# Side-chain changes in a minibinder for a Suppressor of fused-like protein

The target was a Suppressor of fused-like domain-containing protein from Eubacteriales.

Target sequence: MDKKKAYDKITRYLKSHYIKYFCDIYENTEQINMAYNGYPNCPDNTIESCIFFHSNCMEYRAYFTNLGAEICRNSSCRTELFRLFNFINAMVWPCVTDVYASNLYHPSYLYTPRIYMTEDGCYDITATIVIPYDFYEVAQLETEDYLTACIPELMDNLSVVIFGLLLEQFSIEEAINFVKTEVLNEK

Starting binder sequence: SLYQKLVDKTLEEFDATGLPFDFDFLMEIFKKRLDKSGVSPQKRDRFIRDFFVLAEELEKENQ

Here is the predicted structure of the unmutated complex.
């Protein structure tokens, strides 16, 4: 599968699923911007995302709104946030015991997004994953559902602990324990 | 702020057309003005996302 086919298939999926999007080209890179409303735990109940179409792969990014970035900018707990992200990036991956209950939302080990905060003055908390077009070709619907539903749901679920930490509602130890119990289903 | 100036000029340009509300047309006006402003790629990404949400809210208000 080439870039043009992947781009056309993504836009077809977004249109047929009534996902609002905007197509853009910047510096010779095709991109699609999206927003998802109705996520109850995140700022503005909204997750934003973008897909960048490179020569051989799609780069997907998911974000919180500007309200989320402002909370992050104004927080005294950004250093603790790095510890939380280190734990999440090391430990959050598909749970084998939950396969039958949430198979469509269970991220594969190979496609676990990286979560980080940008250090460019924007303070964007970002989930990022790269999907080769050759993988997208063999797992089209799974990839599409993963990018448009599973990752936004993960971001919304993590939003509780992320903003709980940033607003000093959790200590870093309470935040890590929350991920263990509520995301990883431990204890 | 630069973002607010771009928003105001975008809405002013759209209103001058007299056309009914159109999400994609509004986004294209904003994109063209943003790309002429010379902002960094990071600010461009932020402003596009912010305006997308505003334009979606405006669309709902016009239904």
């Amino acid at each position: 599968m080439d870039k043009k086919k992947a781009y056309d298939k993504i836009t077809r999926y977004l249109k047929s699923h009534y996902i609002k999007y905007f197509c853009d080209i910047y510096e010779n890179t095709e991109q699609i911007n999206m927003a998802y409303n109705g996520y109850p735990n995140c700022p503005d109940n909204t997750i934003e995302s973008c897909i960048f179409f490179h020569s051989n792969c799609m780069e997907y990014r998911a974000y919180f709104t500007n309200l989320g970035a402002e909370i992050c900018r104004n927080s005294s707990c950004r250093t603790e946030l790095f510890r939380l992200f280190n734990f999440i990036n090391a430990m959050v991956w598909p749970c084998v015991t939950d396969v039958y209950a949430s198979n469509l939302y269970h991220p594969s080990y190979l496609y676990t997004p990286r979560i980080y905060m940008t250090e460019d003055g924007c303070y964007d908390i970002t989930a990022t994953i790269v999907i080769p077009y050759d993988f997208y070709e063999v797992a089209q619907l799974e990839t599409e559902d993963y990018l448009t539903a599973c990752i936004p749901e993960l971001m919304d679920n993590l939003s509780v602990v992320i903003f709980g930490l940033l607003l000093e509602q959790f200590s870093i130890e309470e935040a890590i324990n929350f991920v263990k119990t509520e995301v990883l289903n431990e204890k | 702020s630069l973002y607010q100036k771009l928003v105001d000029k975008t809405l002013e340009e759209f209103d001058a057309t007299g056309l009914p509300f159109d999400f994609d047309f509004l986004m294209e006006i904003f994109k063209k003005r943003l790309d002429k402003s010379g902002v960094s790629p990071q600010k461009r990404d932020r402003f596009i996302r912010d305006f997308f949400v505003l334009a979606e809210e405006l669309e709902k208000e016009n239904q």

All structures and binding outcomes described here were computed rather than measured.

## 1. M27->L

M27, in the binder's second helix, rested against F22 on a target strand. With leucine there, the variant scored below the parent sequence, which was kept. L27 still touched F22, so the contacts did not explain the decline.

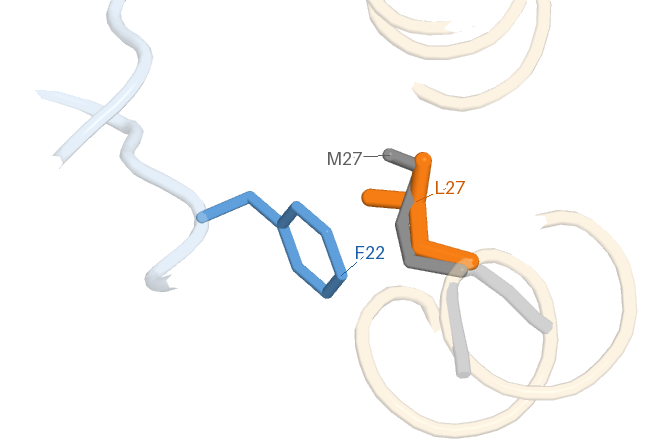
M27->L beside target F22, with the old side chain gray, the new one orange and target residues blue. In every panel, a dashed line is a polar contact in that particular model; the description keeps to bonds found in a majority of the models.

## 2. R46->G

R46, in the binder's third helix, formed a salt bridge with target D124 and hydrogen bonds to N66 and the C122 backbone, while lying near the like-charged R73. The glycine variant was far less likely to bind, by the model, and was dropped. It had no reliable placement on the target. Glycine offers no side chain for these bonds and may also have loosened the helix.

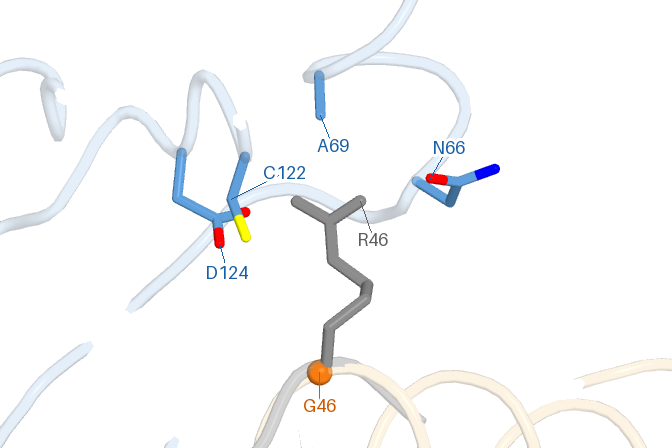
R46->G laid onto the parent pose, with target N66, C122 and D124.

## 3. R46->E and R49->M

Both binder arginines paired with target D124, and R49 also bridged to E48 and leaned on Y63. After the double mutation the modelled interaction got much weaker. No convincing complex emerged, and the parent sequence stayed. Removing positive charges and adding a negative one probably suited this acidic patch poorly.

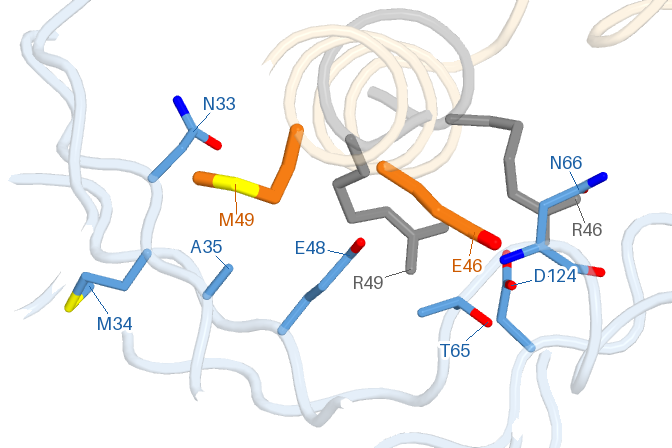
R46->E and R49->M near target E48, N66 and D124.

## 4. F23->A and F52->Q

Binder F23, in the second helix, touched target K20. Binder F52, in the third, spread over target K20, Y21, F22, N33, M34 and A35. This variant was expected to be a much weaker binder and was discarded. Its position on the target was uncertain. Lost nonpolar surface was a plausible cause, though either mutation could have been responsible.

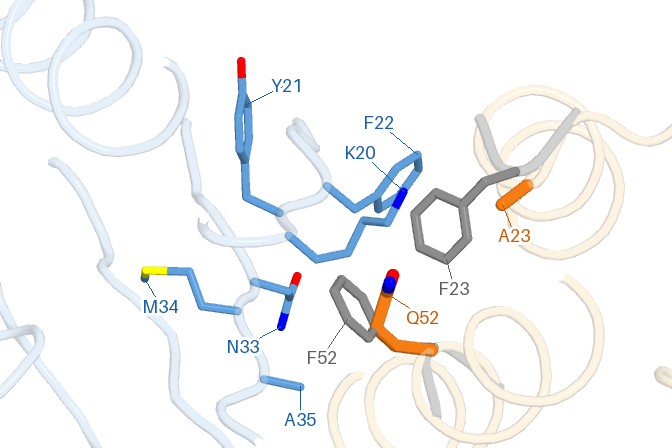
F52->Q and F23->A laid onto the parent pose, with target K20 to F22 and N33 to A35.

## 5. D35->S and R46->W

D35, in the binder's second helix, only grazed target Y26, while R46 bonded to N66, C122 and D124. The pair scored far below the parent sequence and was set aside. The model could not place it with confidence. A bulky, neutral tryptophan cannot form a salt bridge, making R46->W the likelier cause.

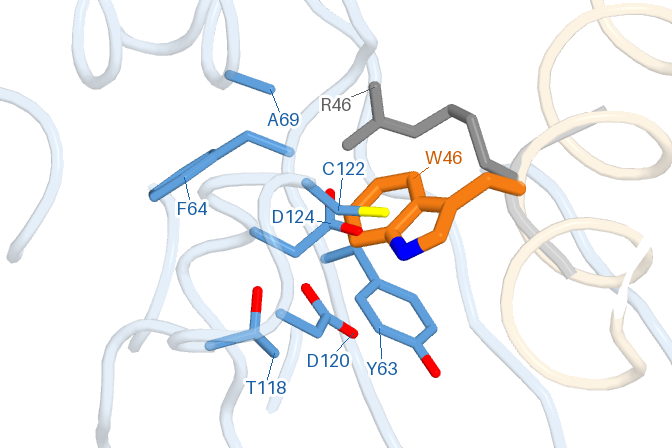
R46->W laid onto the parent pose, with target Y63, C122 and D124.

## 6. M27->F and E59->L

Binder M27 lay on target F22, and E59, late in the third helix, formed a salt bridge with target K20. By the model, the variant was much less likely to bind, so neither mutation was kept. No dependable pose was found. The rigid ring may have fitted poorly, the lost charge may have mattered, or both.

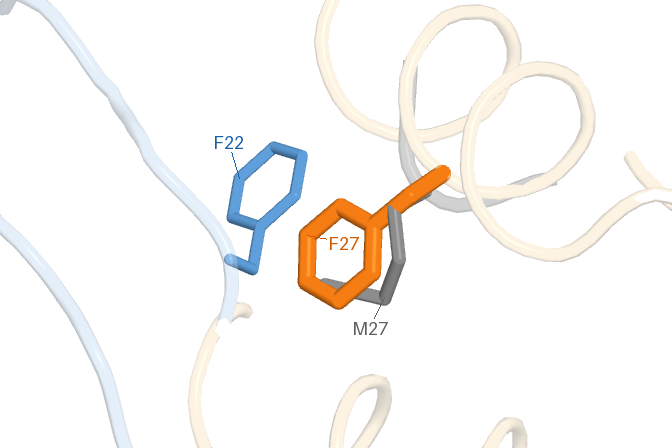
M27->F beside target F22.

## 7. R46->K

This mutation preserved the charge of the binder residue linking target N66, C122 and D124. The modelled interaction became far weaker, and arginine stayed. The lysine variant lacked a settled pose, suggesting that charge alone was insufficient. Arginine reaches farther, and its flat guanidinium group can donate hydrogen bonds in several directions at once.

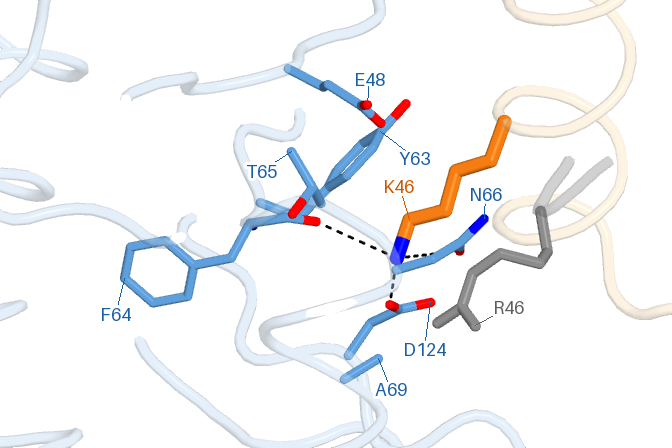
R46->K among target E48, N66 and D124.

## 8. D50->T

D50, in the binder's third helix, sat close to another negative side chain, target E48. The threonine variant scored above the parent sequence and replaced it. T50 merely brushed target N66, so the gain probably came from relieving charge repulsion.

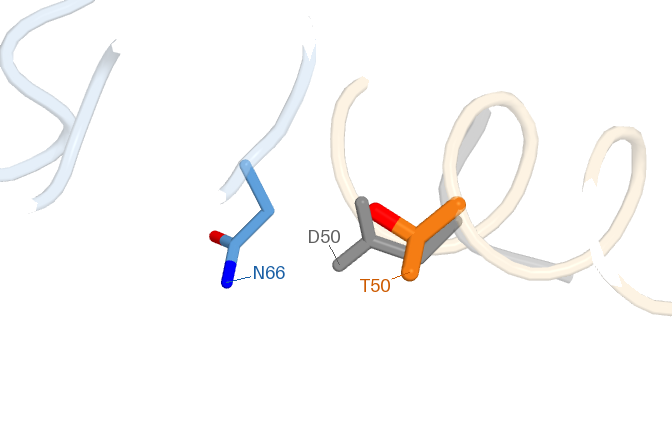
D50->T near target N66.

## 9. E28->Y and R49->V

E28, in the binder's second helix, lay against target F22, while R49 touched Y63 and paired with E48 and D124. A much weaker binder was predicted, and the parent sequence was retained. The complex was poorly defined. Short, neutral valine could not replace the arginine's reach or charge, although the tyrosine may have contributed too.

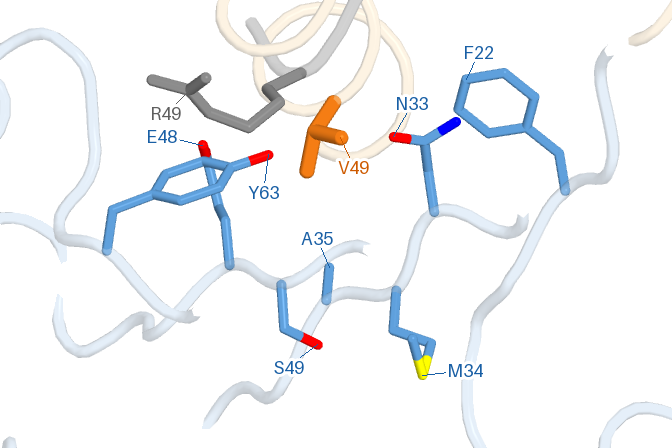
R49->V with target N33, E48 and Y63.

## 10. F23->V and R46->Q

Binder F23 touched target K20, and in the current parent sequence R46 held its salt bridge to D124. This variant fell far below its parent and was not carried forward. It gave no trustworthy pose. Glutamine can hydrogen-bond but has no charge, so the result fitted a need for arginine, with the effect of F23->V unresolved.

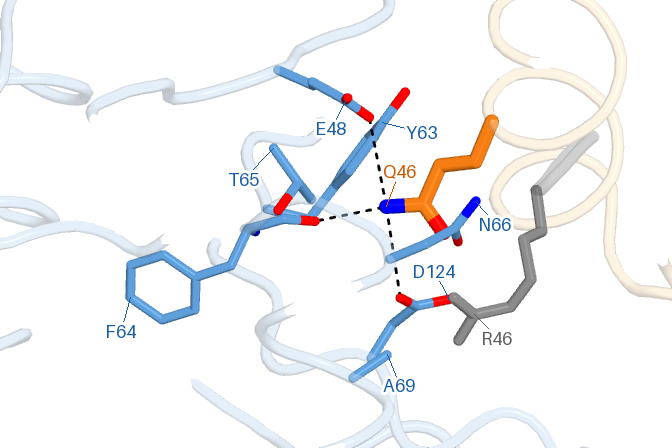
R46->Q among target E48, N66 and D124.

## 11. R44->H and R49->H

R44, in the binder's third helix, bridged to target D24 and lay against Y26, while R49 engaged E48, Y63 and D124. With both histidines, binding was far less likely by the model, and the arginines were kept. No clear binding arrangement appeared. Histidine is shorter and mostly uncharged at neutral pH, so it probably sustained the salt bridges at neither site.

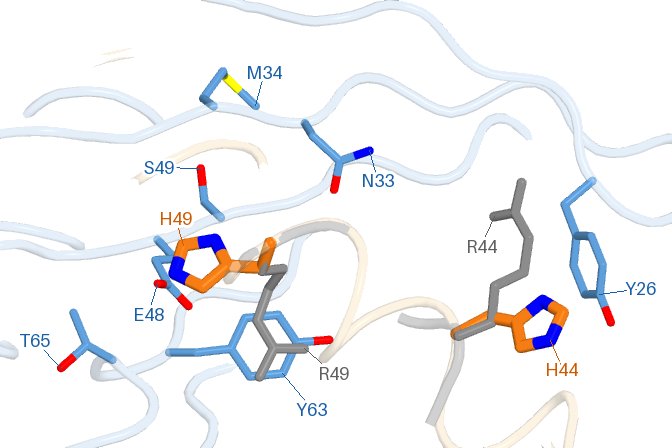
R49->H and R44->H laid onto the parent pose, with target Y26, E48 and Y63.

## 12. Q42->L and F52->Y

Q42, early in the binder's third helix, touched D120 in a target loop, and binder F52 covered the patch around target F22 and A35. The modelled interaction weakened greatly, leaving the parent sequence in place. The variant could not be positioned reliably. Tyrosine's hydroxyl may have been hard to accommodate, or leucine may have been a poor neighbor for D120.

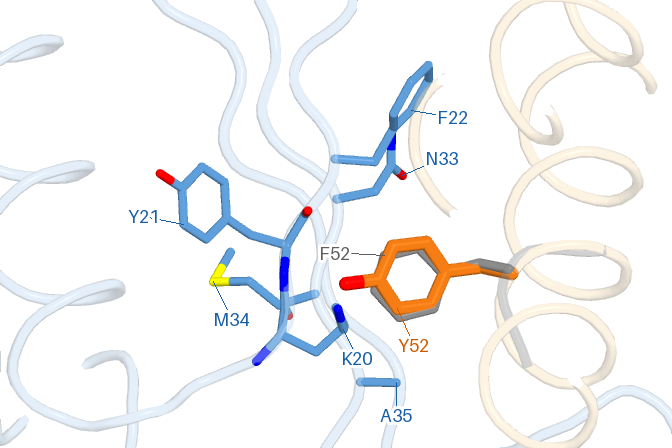
F52->Y laid onto the parent pose, with target K20 to F22 and N33 to A35.

## 13. I48->V and F52->A

I48, in the binder's third helix, made only glancing contact with target N33, which binder F52 also covered along with F22 and A35. The variant was expected to bind much more weakly and was dropped. Its pose was unresolved. Shrinking both neighbors together may have left too little nonpolar surface against these strands.

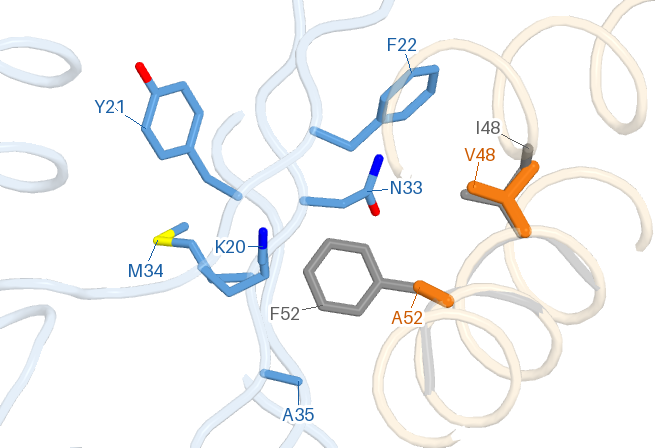
F52->A and I48->V laid onto the parent pose, with target F22, N33 and A35.

## 14. D45->N and E56->M

In the binder's third helix, D45 lightly touched target Q31, F52 and R61, and E56 rested on target K20. The modelled interaction got stronger, and this variant became the parent sequence, retaining T50.

N45 formed a hydrogen bond to target Y63, M56 reached A35 as well as K20, and binder R49 gained contact with C50. The neutral amide probably suited the acidic surroundings, while methionine extended the nonpolar packing. Neither mutation was tested alone, so the credit could not be divided.

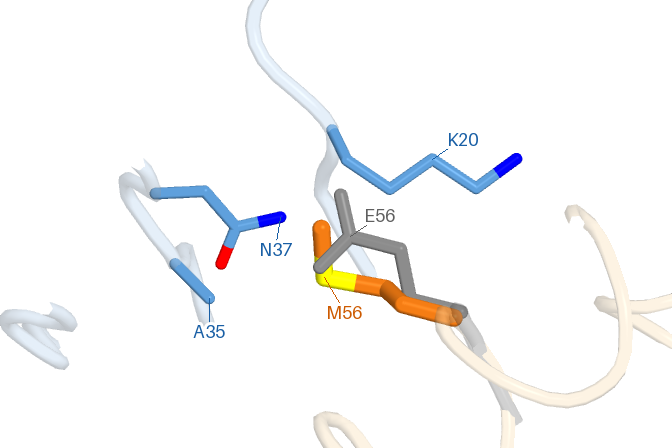
E56->M with target K20, A35 and N37.

## 15. M56->V and E59->I

Binder M56 lay across target K20 and A35, and E59 paired with K20. The variant was less likely to bind, by the model, and was not adopted.

V56 kept K20 but lost A35, and I59 had no lasting target contact. Binder F23 shifted from K20 to F22, where I48 also gained contact, while E28 and K31 lost their packing there. Shorter reach and the missing salt bridge could each have contributed.

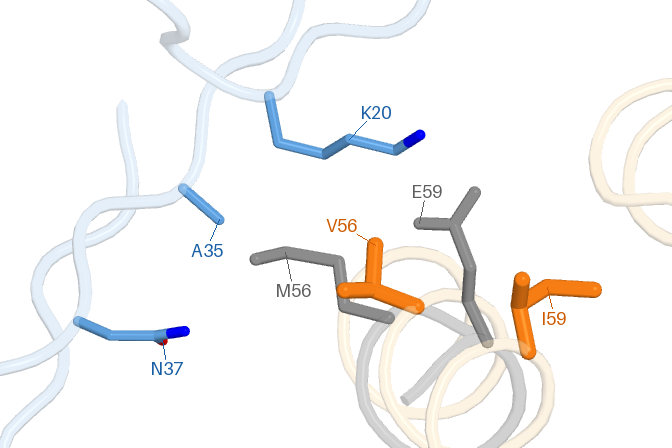
M56->V and E59->I with target K20, A35 and N37.

## 16. K43->L and F52->V

K43, in the binder's third helix, just reached target C122, whereas binder F52 packed broadly over K20 to F22 and N33 to A35. The variant scored about level with the parent sequence, which was kept.

L43 still only skimmed C122. V52 made light contact with target F22, N33 and A35, and binder I48 now packed against N33, perhaps compensating. The aromatic ring was therefore not essential in this background, which cautioned against blaming the earlier paired losses on position 52 alone.

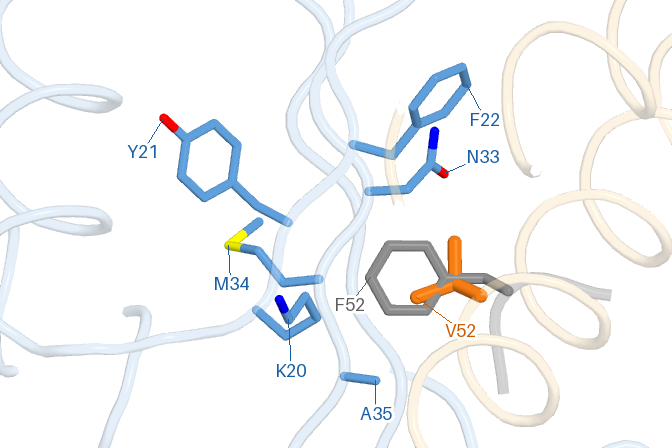
F52->V with target F22, N33 and A35.

## 17. R44->M

Binder R44 paired with target D24 and rested on Y26. Methionine was expected to make a far weaker binder, so arginine remained.

M44 held no steady target contact. Binder E28 and K31 lost their packing on F22, and P41 lost Y26. New hydrogen bonds from R46 to N66 and from R49 to the F64 backbone, plus I48 packing on F22, did not make up for this. The salt bridge probably anchored this side of the interface.

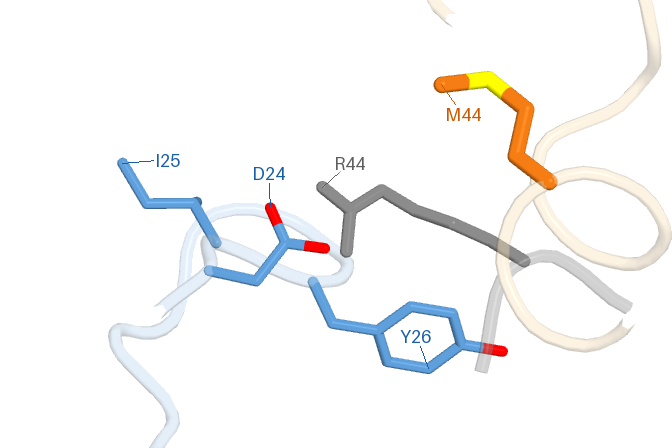
R44->M beside target D24, I25 and Y26.

## 18. R49->F

Binder R49 packed against target E48, C50 and Y63 and formed salt bridges with E48 and D124. The phenylalanine variant scored below the parent sequence and was not kept.

F49 preserved that packing and added target N33 and S49, but the salt bridges vanished and binder V53 lost contact with E48. Broader packing apparently repaid only part of the lost charge pairing.

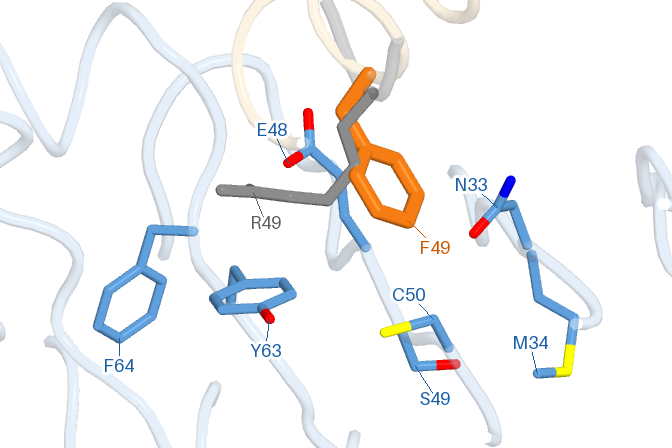
R49->F with target N33, E48, C50 and Y63.

## What the predictions favor

The best design was the variant from section 14, carrying D45->N, D50->T and E56->M. It was expected to be a much stronger binder than the starting design, and its interface was modelled with confidence.

Final binder sequence: SLYQKLVDKTLEEFDATGLPFDFDFLMEIFKKRLDKSGVSPQKRNRFIRTFFVLAMELEKENQ

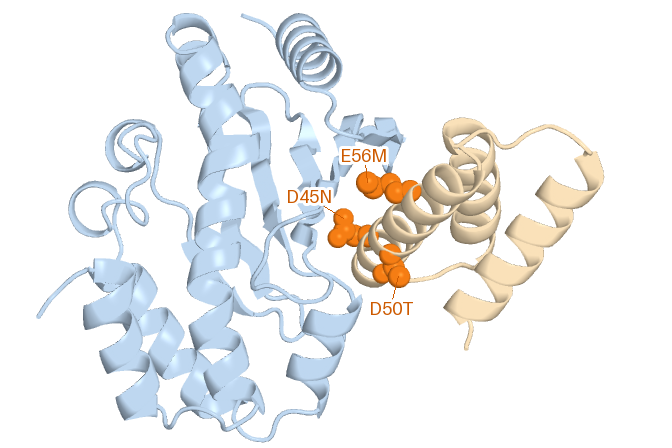
The final complex, with the target pale blue, the binder pale orange and the side chains that differ from the start as orange spheres.

The predictions favored arginines on the binder's third helix facing the target's acidic residues: R44 for D24, and R46 and R49 for E48 and D124. Single mutations supported each of them, and even lysine did not substitute at position 46. Nearby, they favored neutral polar side chains, with T50 replacing an acid close to target E48 and N45 bonding to target Y63.

Over target K20 to F22 and N33 to A35, the favored side chains were nonpolar: binder M27, F52 and the long M56, although valine was tolerated at position 52 alongside K43->L. Binder K31 and E59 added salt bridges to target D24 and K20, but neither was tested alone. The main things to avoid were negative charge near target E48, replacement of the anchoring arginines, and shrinking neighboring nonpolar side chains together.